Ranking variants of a minibinder against a Lentzea DUF4279 domain-containing protein

The surface that the binder covers on its target, a DUF4279 domain-containing protein from Lentzea, consists of β-strands, one side of a helix and the neighboring loops. It mixes nonpolar side chains with polar and charged ones. The binder is a 63-residue minibinder built from strands and a helix.

Target sequence: MEEEPWSRATLRVWAGEMTVAEIGAALQIDGAERSDRLWCVEPGEGDMHLDDRLKAVEAVLAEHREALVQVAARCDVDLFVSWSPKEGQDSVCLGPDLIRLLGELGAHVVMDTHTG

Starting binder sequence: RRRSRRRYFLRVRREGDRTYVYVYDEDGRLVLTILGRANEQILLNYMSVVLRNLSPDAEIIVQ

In silico complex, binder last:
């Protein structure tokens, strides 16, 4: 029952010089969620493969690039990926455009790997 | 055709039942963190695959 691969990819912005409310107002990205010190959005659909989720994240980064760069000057940004790779034979593609866009934000990728 | 090879520096840290692998580029920037409850070797195998997709001829240096 639990043998199918799964993944999530969440763009996270941490409160710092800006509050979560200020981050939300600056970005105005649909579907964003908030907690005490974290603004986040999870682009893509629930059953997407991880590579397609990363393309959806890339699209959000590109669409909101200018606002994200301004927020990233004041707040820490990362891309949090949680995934369950197949034992020994799975991969993920971090394309050059995704890496470039994340680099503009000073953001890195966190891979939370669940091997089972 | 000698384009500079990308170099990545890996640091491994264990905390409780989790293993963290931090990946830094040549400028000292943290570019990737892989973590999980798997043993260190399993995470390093997945890390190698991820880094090869990022830069196929990268030199990987474990610190």

All structures and binding effects described here are computed rather than measured. Each candidate applies substitutions to the working design, meaning the best design so far, and replaces it only if it ranks higher. Substitutions are always in the binder. The starting sequence is the first working design, and because it cannot be placed reliably on the target, its residues have no assignable contacts.

Candidate 1. T33G removes a side chain from the binder's third strand, and N53E puts a negative charge on its helix. Neither original residue has a known partner. Predicted engagement of the target wanes, so the starting design stays. The variant's placement is also uncertain, but glycine generally favors flexibility over strand structure, which may contribute.

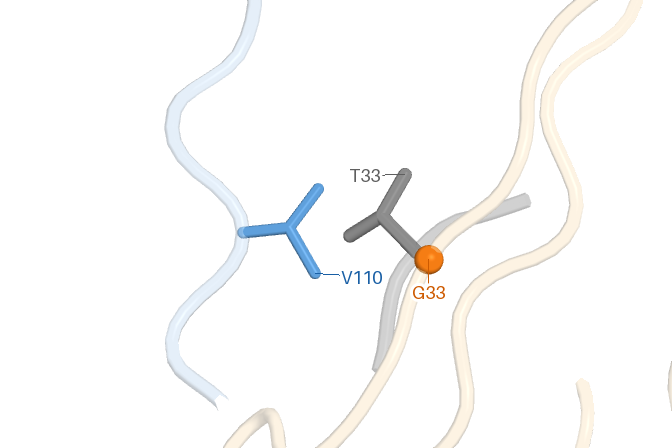
T33G near target V110, with the old binder overlaid on the new pose, the old side chain in gray, the new residue in orange and the target in blue. The close-ups each come from a single predicted structure, whose polar contacts are dashed; the description keeps to bonds found in a majority of the models.

Candidate 2. L32Q makes a nonpolar strand position polar, while L54P introduces proline into the helix. If both are made, binding is likely to be poorer, and the pair is dropped. No dependable contacts emerge. Proline lacks the backbone NH used in helical hydrogen bonds, although losing either leucine's hydrophobic bulk could matter as much.

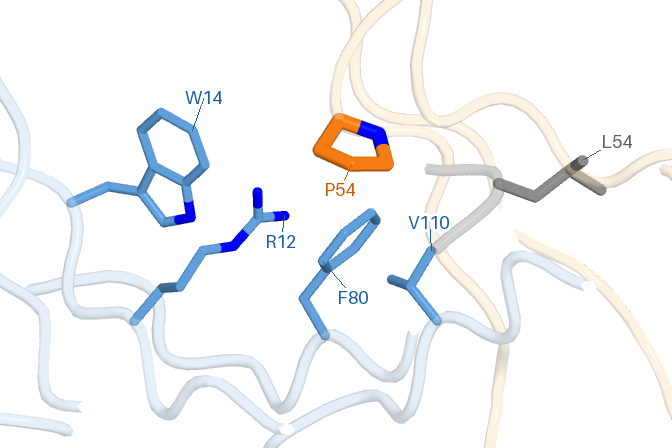
L54P with target R12, W14, F80 and V110, the old binder superimposed on the new pose.

Candidate 3. L35S exchanges a third-strand leucine for a small polar residue, and Y46I replaces an aromatic ring on the helix with a branched aliphatic group. The model estimates that the pair diminishes binding. With the docking still unresolved, the loss cannot be traced to a contact or to either substitution.

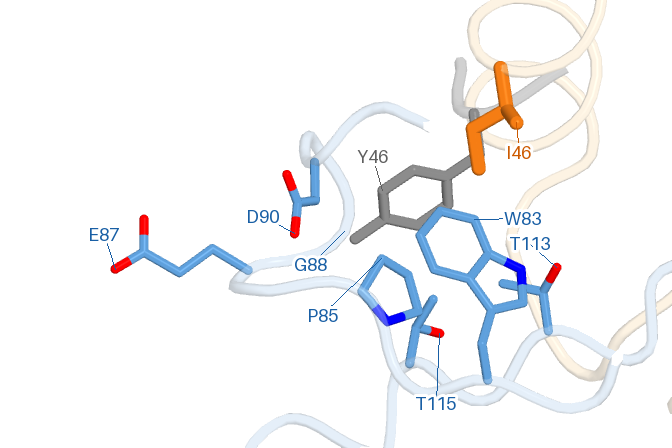
Y46I among target W83, P85, E87, G88, D90, T113 and T115.

Candidate 4. L35S now comes with A38S, which adds a hydroxyl to the loop after the third strand. The predicted interface is worse than that of the working design. No trustworthy arrangement is available to explain this, though both substitutions trade nonpolar surface for groups that cost more to bury.

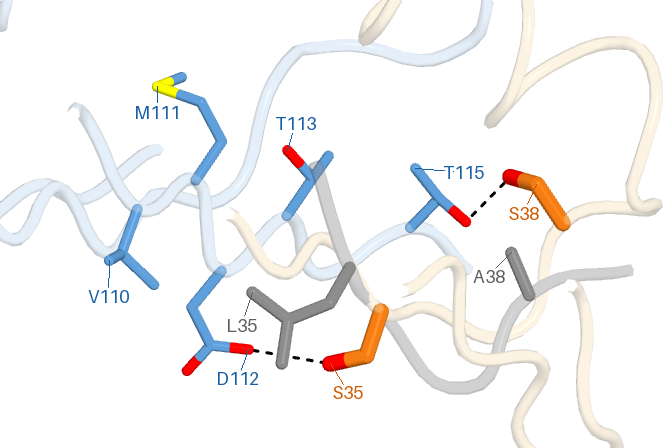
L35S and A38S beside target V110, M111, D112, T113 and T115.

Candidate 5. T33L and L35S in effect move a leucine two places along the same face of the third strand. In silico, affinity declines relative to the working design. The binder's position remains unclear. All three pairs containing L35S rank lower, which casts suspicion on serine here without isolating its effect.

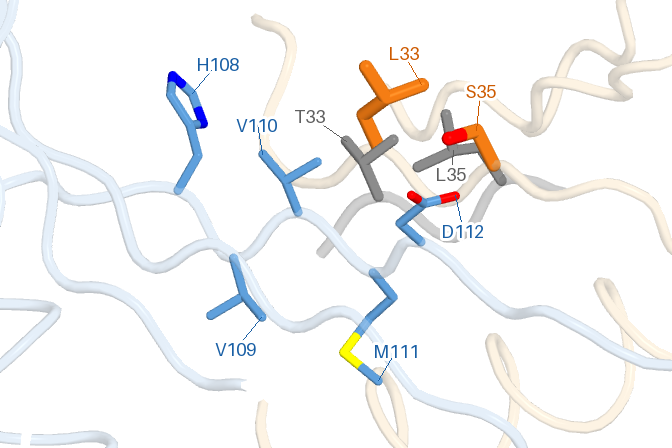
T33L and L35S alongside target H108 through D112.

Candidate 6. L32V shortens a strand side chain by one carbon, and Y46F removes the helix tyrosine's hydroxyl while keeping its ring. Together they are expected to make a looser binder than the working design. Both are conservative exchanges, and there are no reliable contacts to show why they fall short.

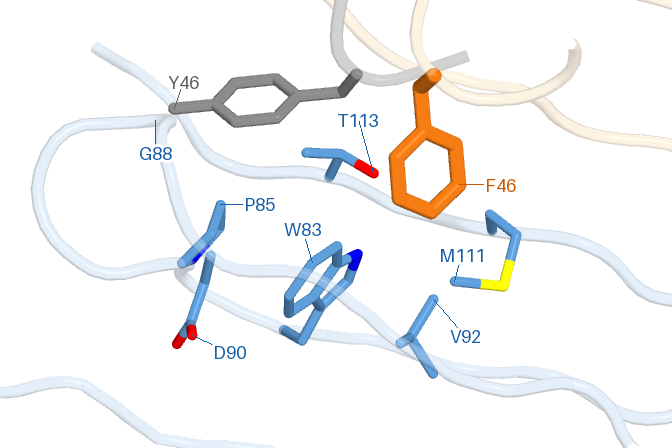
Y46F with target W83, P85, G88, D90, V92, M111 and T113.

Candidate 7. V31M places a long, flexible side chain early in the third strand, and L35G removes one farther along. Modelled engagement of the target weakens. The complex is again ill defined. Valine suits strands well and glycine poorly, so a less orderly strand is one possible cause.

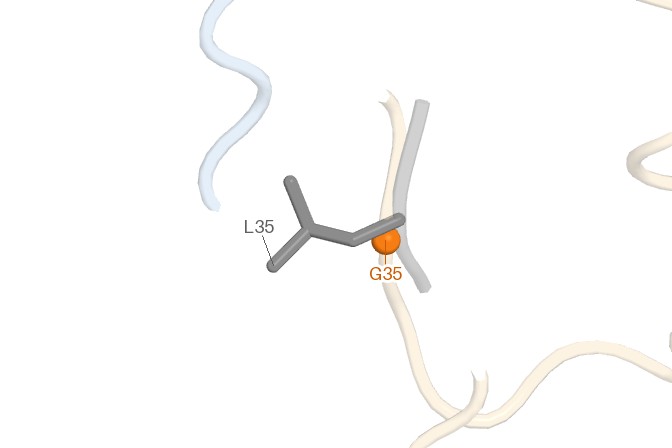
L35G, with the old binder overlaid on the new pose and no target residue near enough to draw.

Candidate 8. L35S is paired with A38G, which strips the methyl group from the loop alanine. With these substitutions, binding is predicted to be poorer. No definite binding mode appears. Every candidate that shrinks binder L35 has lost ground, suggesting that its bulk is useful, although a second substitution is always present.

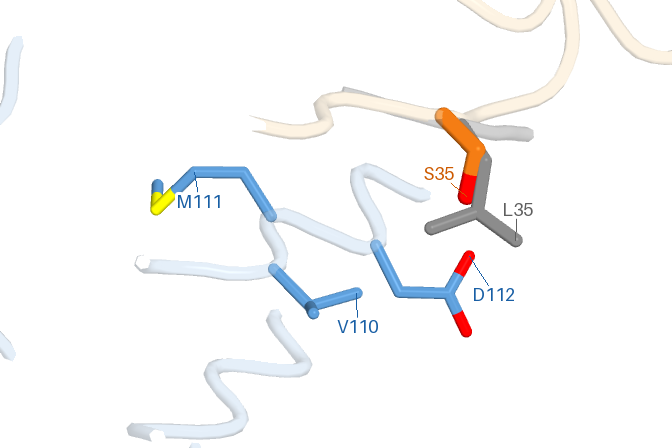
L35S next to target V110, M111 and D112.

Candidate 9. I34L moves the branch point of a strand side chain away from the backbone, and Y46I removes the aromatic ring from the helix. The model estimates reduced binding, and neither is kept. Contacts cannot be assigned, so leucine's weaker preference for strands and the missing ring both remain possible reasons.

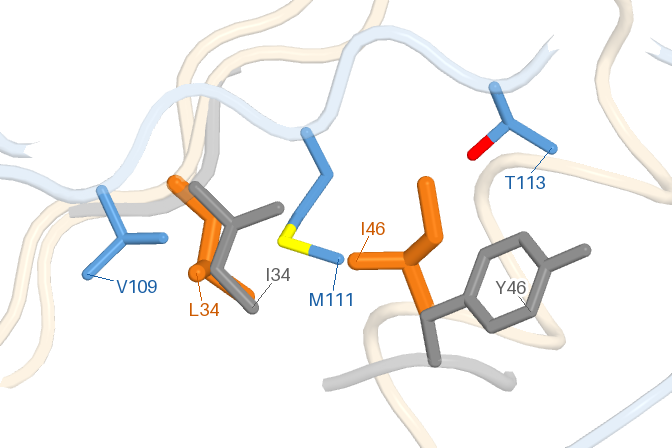
I34L and Y46I with target V109, M111 and T113, the old binder superimposed on the new pose.

Candidate 10. I34L is combined with L54Y, which puts a larger, hydroxyl-bearing aromatic group on the helix. The computed interface is less favorable than the working design's. Tyrosine needs more room than leucine, but the placement is too doubtful to establish any crowding.

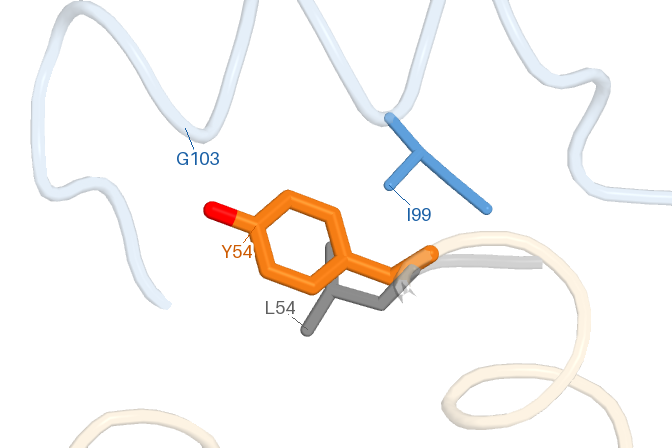
L54Y near target I99 and G103, with the old binder overlaid on the new pose.

Candidate 11. I42E and L43V alter adjacent helix residues, charging one and shortening the other. In silico, affinity falls below that of the working design. The variant finds no convincing seat on the target. Reduced hydrophobic bulk, or valine's modest tendency to form helices, may be responsible.

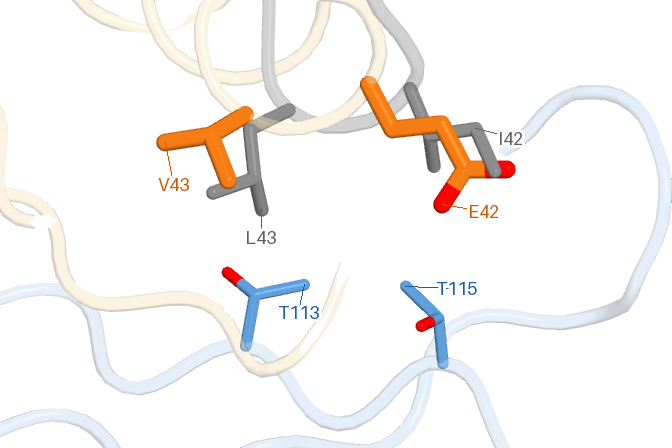
I42E and L43V beside target T113 and T115.

Candidate 12. I34L is joined by A38K, which brings a long, positively charged side chain into the loop. The pair is predicted to loosen binding, leaving the starting design in place. No firm contacts account for this. I34L has now ranked lower with three different partners, hinting that leucine suits this position poorly.

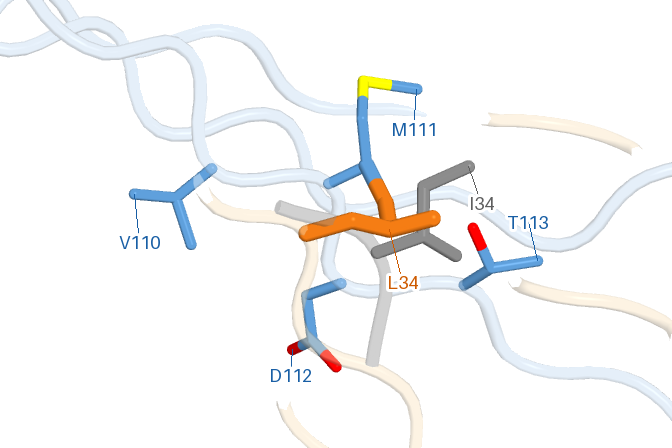
I34L alongside target V110, M111, D112 and T113.

Candidate 13. L32V and I34V each trim a carbon from the same face of the third strand, where neither old residue has an established contact. Predicted engagement of the target intensifies, and this becomes the working design. The binder now takes a well-defined position, with its V32 against target V109 and its V34 against target M111. Valine branches at its β-carbon and favors an extended backbone, so it may help the strand lie along these nonpolar target residues. The credit belongs to the pair, especially since L32V ranks lower when combined with Y46F.

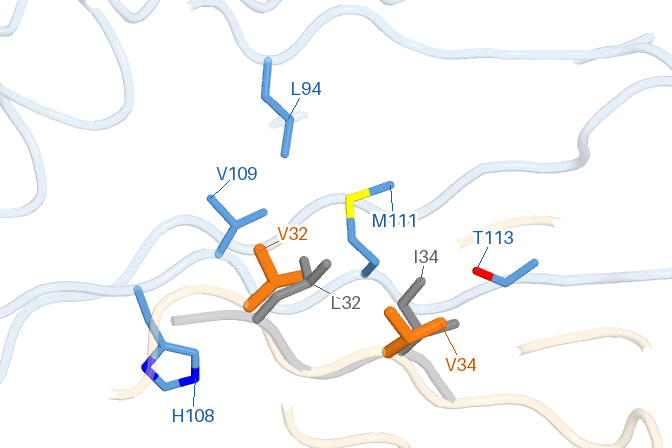
L32V and I34V with target L94, H108, V109, M111 and T113.

Candidate 14. V23A shrinks a second-strand residue that has no persistent target contact. V49S puts a hydroxyl on the helix where valine rests against target S91. If both are made, binding is likely to be far better, and both are carried forward. Binder A23 still makes no lasting contact and S49 only grazes target S91, but the backbone of binder L35 gains a hydrogen bond to target T113. Smaller side chains may let the binder settle differently, and serine may suit the polar target loop better than valine. The local contacts alone do not explain so large a gain.

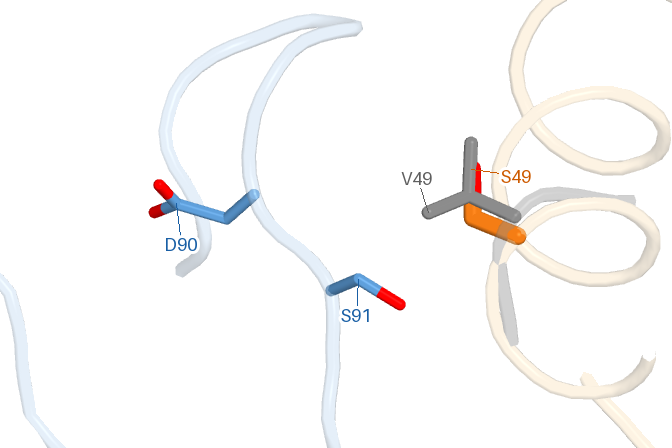
V49S beside target D90 and S91.

Candidate 15. R37K changes a loop residue that just brushes target T113. Y46P replaces a helix tyrosine that lies against target W83, P85 and T113 and hydrogen-bonds to the backbone of target K86. The model estimates greatly diminished binding, so the working design stands.
Binder K37 skims target T113 and T115, while P46 retains only target W83. Binder S49 gains a hydrogen bond to the target V92 backbone, and binder N53 meets target C93. However, binder V31 and A38 lose their packing against target I99 and T115, respectively, and the bond from binder L35 to target T113 disappears. Proline plausibly removes a broad contact surface and distorts the helix, though R37K may share the blame.

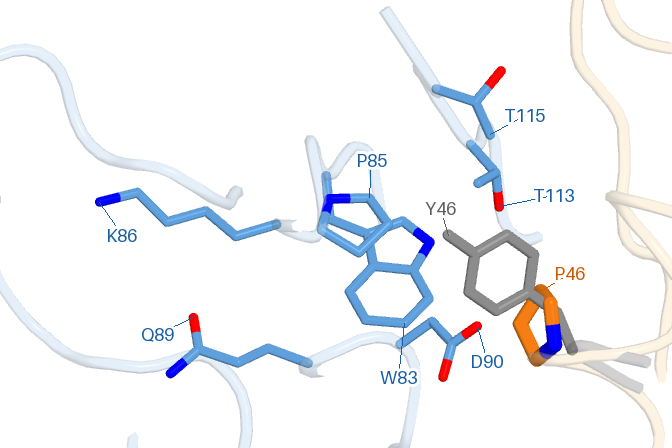
Y46P among target W83, P85, K86, Q89, D90, T113 and T115.

Candidate 16. R29P and R37M replace two loop arginines. The first hydrogen-bonds to the backbone of target A107, and the second lightly contacts target T113. The predicted interface is far worse than that of the working design, and the pair is discarded. The binder can no longer be positioned reliably. Proline cannot donate a hydrogen bond as arginine does, and it may bend the approach to the third strand. Losing two positive charges could also matter against an acidic target.

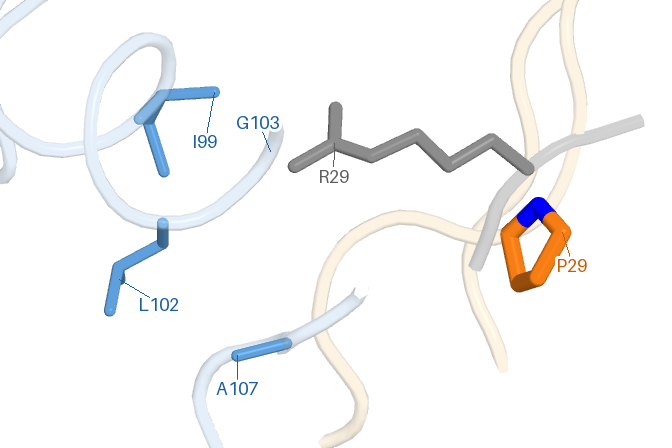
R29P near target I99, L102, G103 and A107, with the variant overlaid on the earlier design's pose.

Candidate 17. T33V swaps a hydroxyl for a methyl group, and V34I restores the original isoleucine. Binder T33 hydrogen-bonds to target H108 and pairs through its backbone with target V109 and M111, while binder V34 sits against M111. In silico, affinity improves, making this the working design.
Binder V33 gives up the bond to target H108 but keeps the backbone pairing, and I34 stays against target M111. Binder V32 picks up packing against target V109, while binder A38 loses it with target T115. The threonine's side-chain bond thus appears dispensable in this combination, perhaps because nonpolar β-branched residues support the strand pairing well. Neither substitution is tested alone.

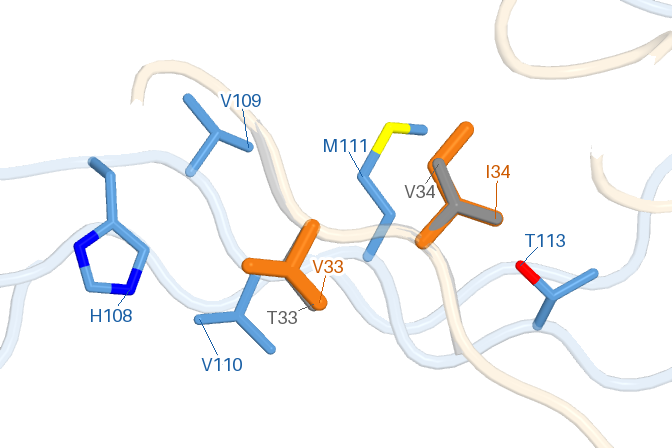
T33V and V34I alongside target H108, V109, V110, M111 and T113.

Candidate 18. V32L lengthens a side chain that touches target V109 and M111. Y46I replaces a tyrosine that now contacts target W83, P85, G88, D90 and T113 and hydrogen-bonds to the target backbone at K86 and G88. The pair likely makes a looser binder than the working design and is not kept.
Binder L32 retains both partners and also reaches target L94, and binder A38 returns to target T115, but I46 touches only target W83. The added packing probably cannot repay the loss of tyrosine's flat ring and hydroxyl. This reading fits the lower rank of every candidate that replaces binder Y46, including the one with phenylalanine.

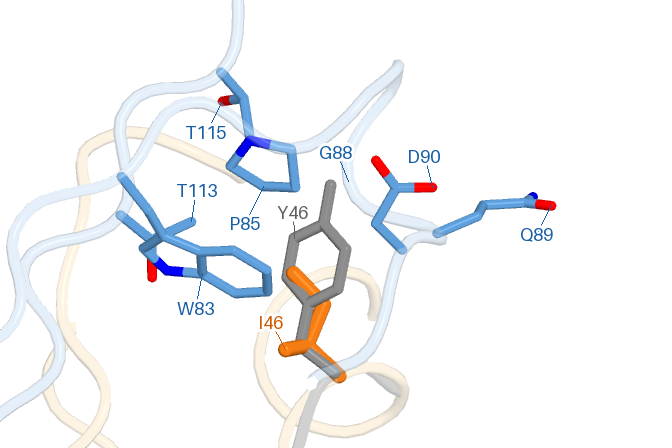
Y46I with target W83, P85, G88, Q89, D90, T113 and T115.

Candidate 19. L30F enlarges a loop residue that leans on target H108, and I42L reshapes a helix residue with no consistent target contact. Predicted engagement of the target wanes sharply, and the working design is retained. The variant has no dependable placement, so its contacts offer no explanation. A rigid ring may fit poorly beside target H108, or I42L may disturb the binder's own packing.

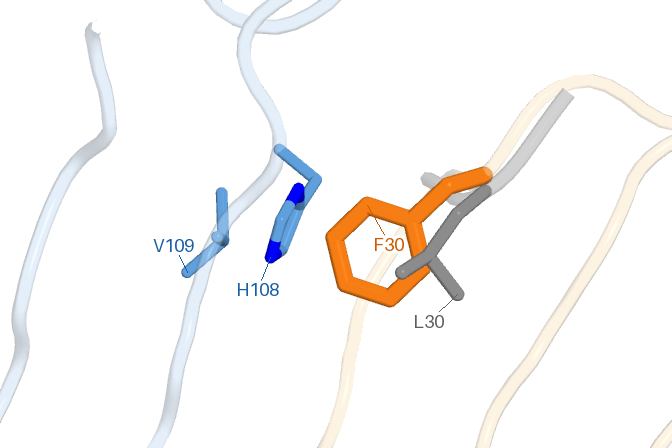
L30F beside target H108 and V109, with the variant superimposed on the earlier design's pose.

The best design overall is candidate 17. It differs from the start by V23A, L32V, T33V and V49S, with position 34 back at isoleucine. Its predicted binding is far better than the start's, and its interface is modelled with confidence.

Final binder sequence: RRRSRRRYFLRVRREGDRTYVYAYDEDGRLVVVILGRANEQILLNYMSSVLRNLSPDAEIIVQ

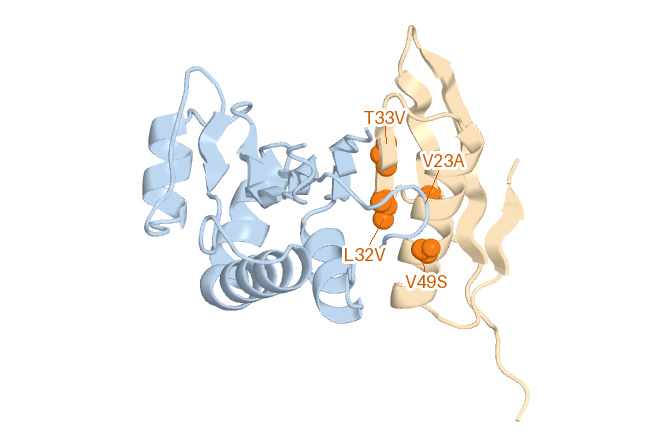
The whole final complex, with the target in pale blue, the binder in pale orange and the side chains that differ from the start as orange spheres.

Against this target, the predictions favor a binder that pairs a strand with target V109 through T113. Binder V31, V33 and L35 supply the backbone hydrogen bonds. Nonpolar side chains add packing, with binder V31 on target I99, V32 on target V109 and M111, I34 on target M111 and L35 on target D112. The favored pattern is β-branched, nonpolar residues at binder positions 31 through 34, flanked by leucine at 35 and at 30, which meets target H108.

The binder's helix carries the rest of the interface. Position 46 favors tyrosine, whose ring can cover target W83 and P85 while its hydroxyl can bond to the loop backbone at target K86 and G88. Polar S49 and N53 lie by target S91, with S49 bonding through its backbone. Nonpolar side chains complete the surface: L43 on target T113, V50 on target L94 and M111, and L54 on target G95, P96 and I99.

The predictions disfavor replacing binder Y46, shrinking L35, placing leucine at 34 or phenylalanine at 30, putting glycine in the pairing strand, and putting proline in the helix or at 29. Because all substitutions come in pairs, these preferences are inferences about individual positions. Taken together, they favor a regular, nonpolar strand beside an intact helix that presents a tyrosine to the target's loop.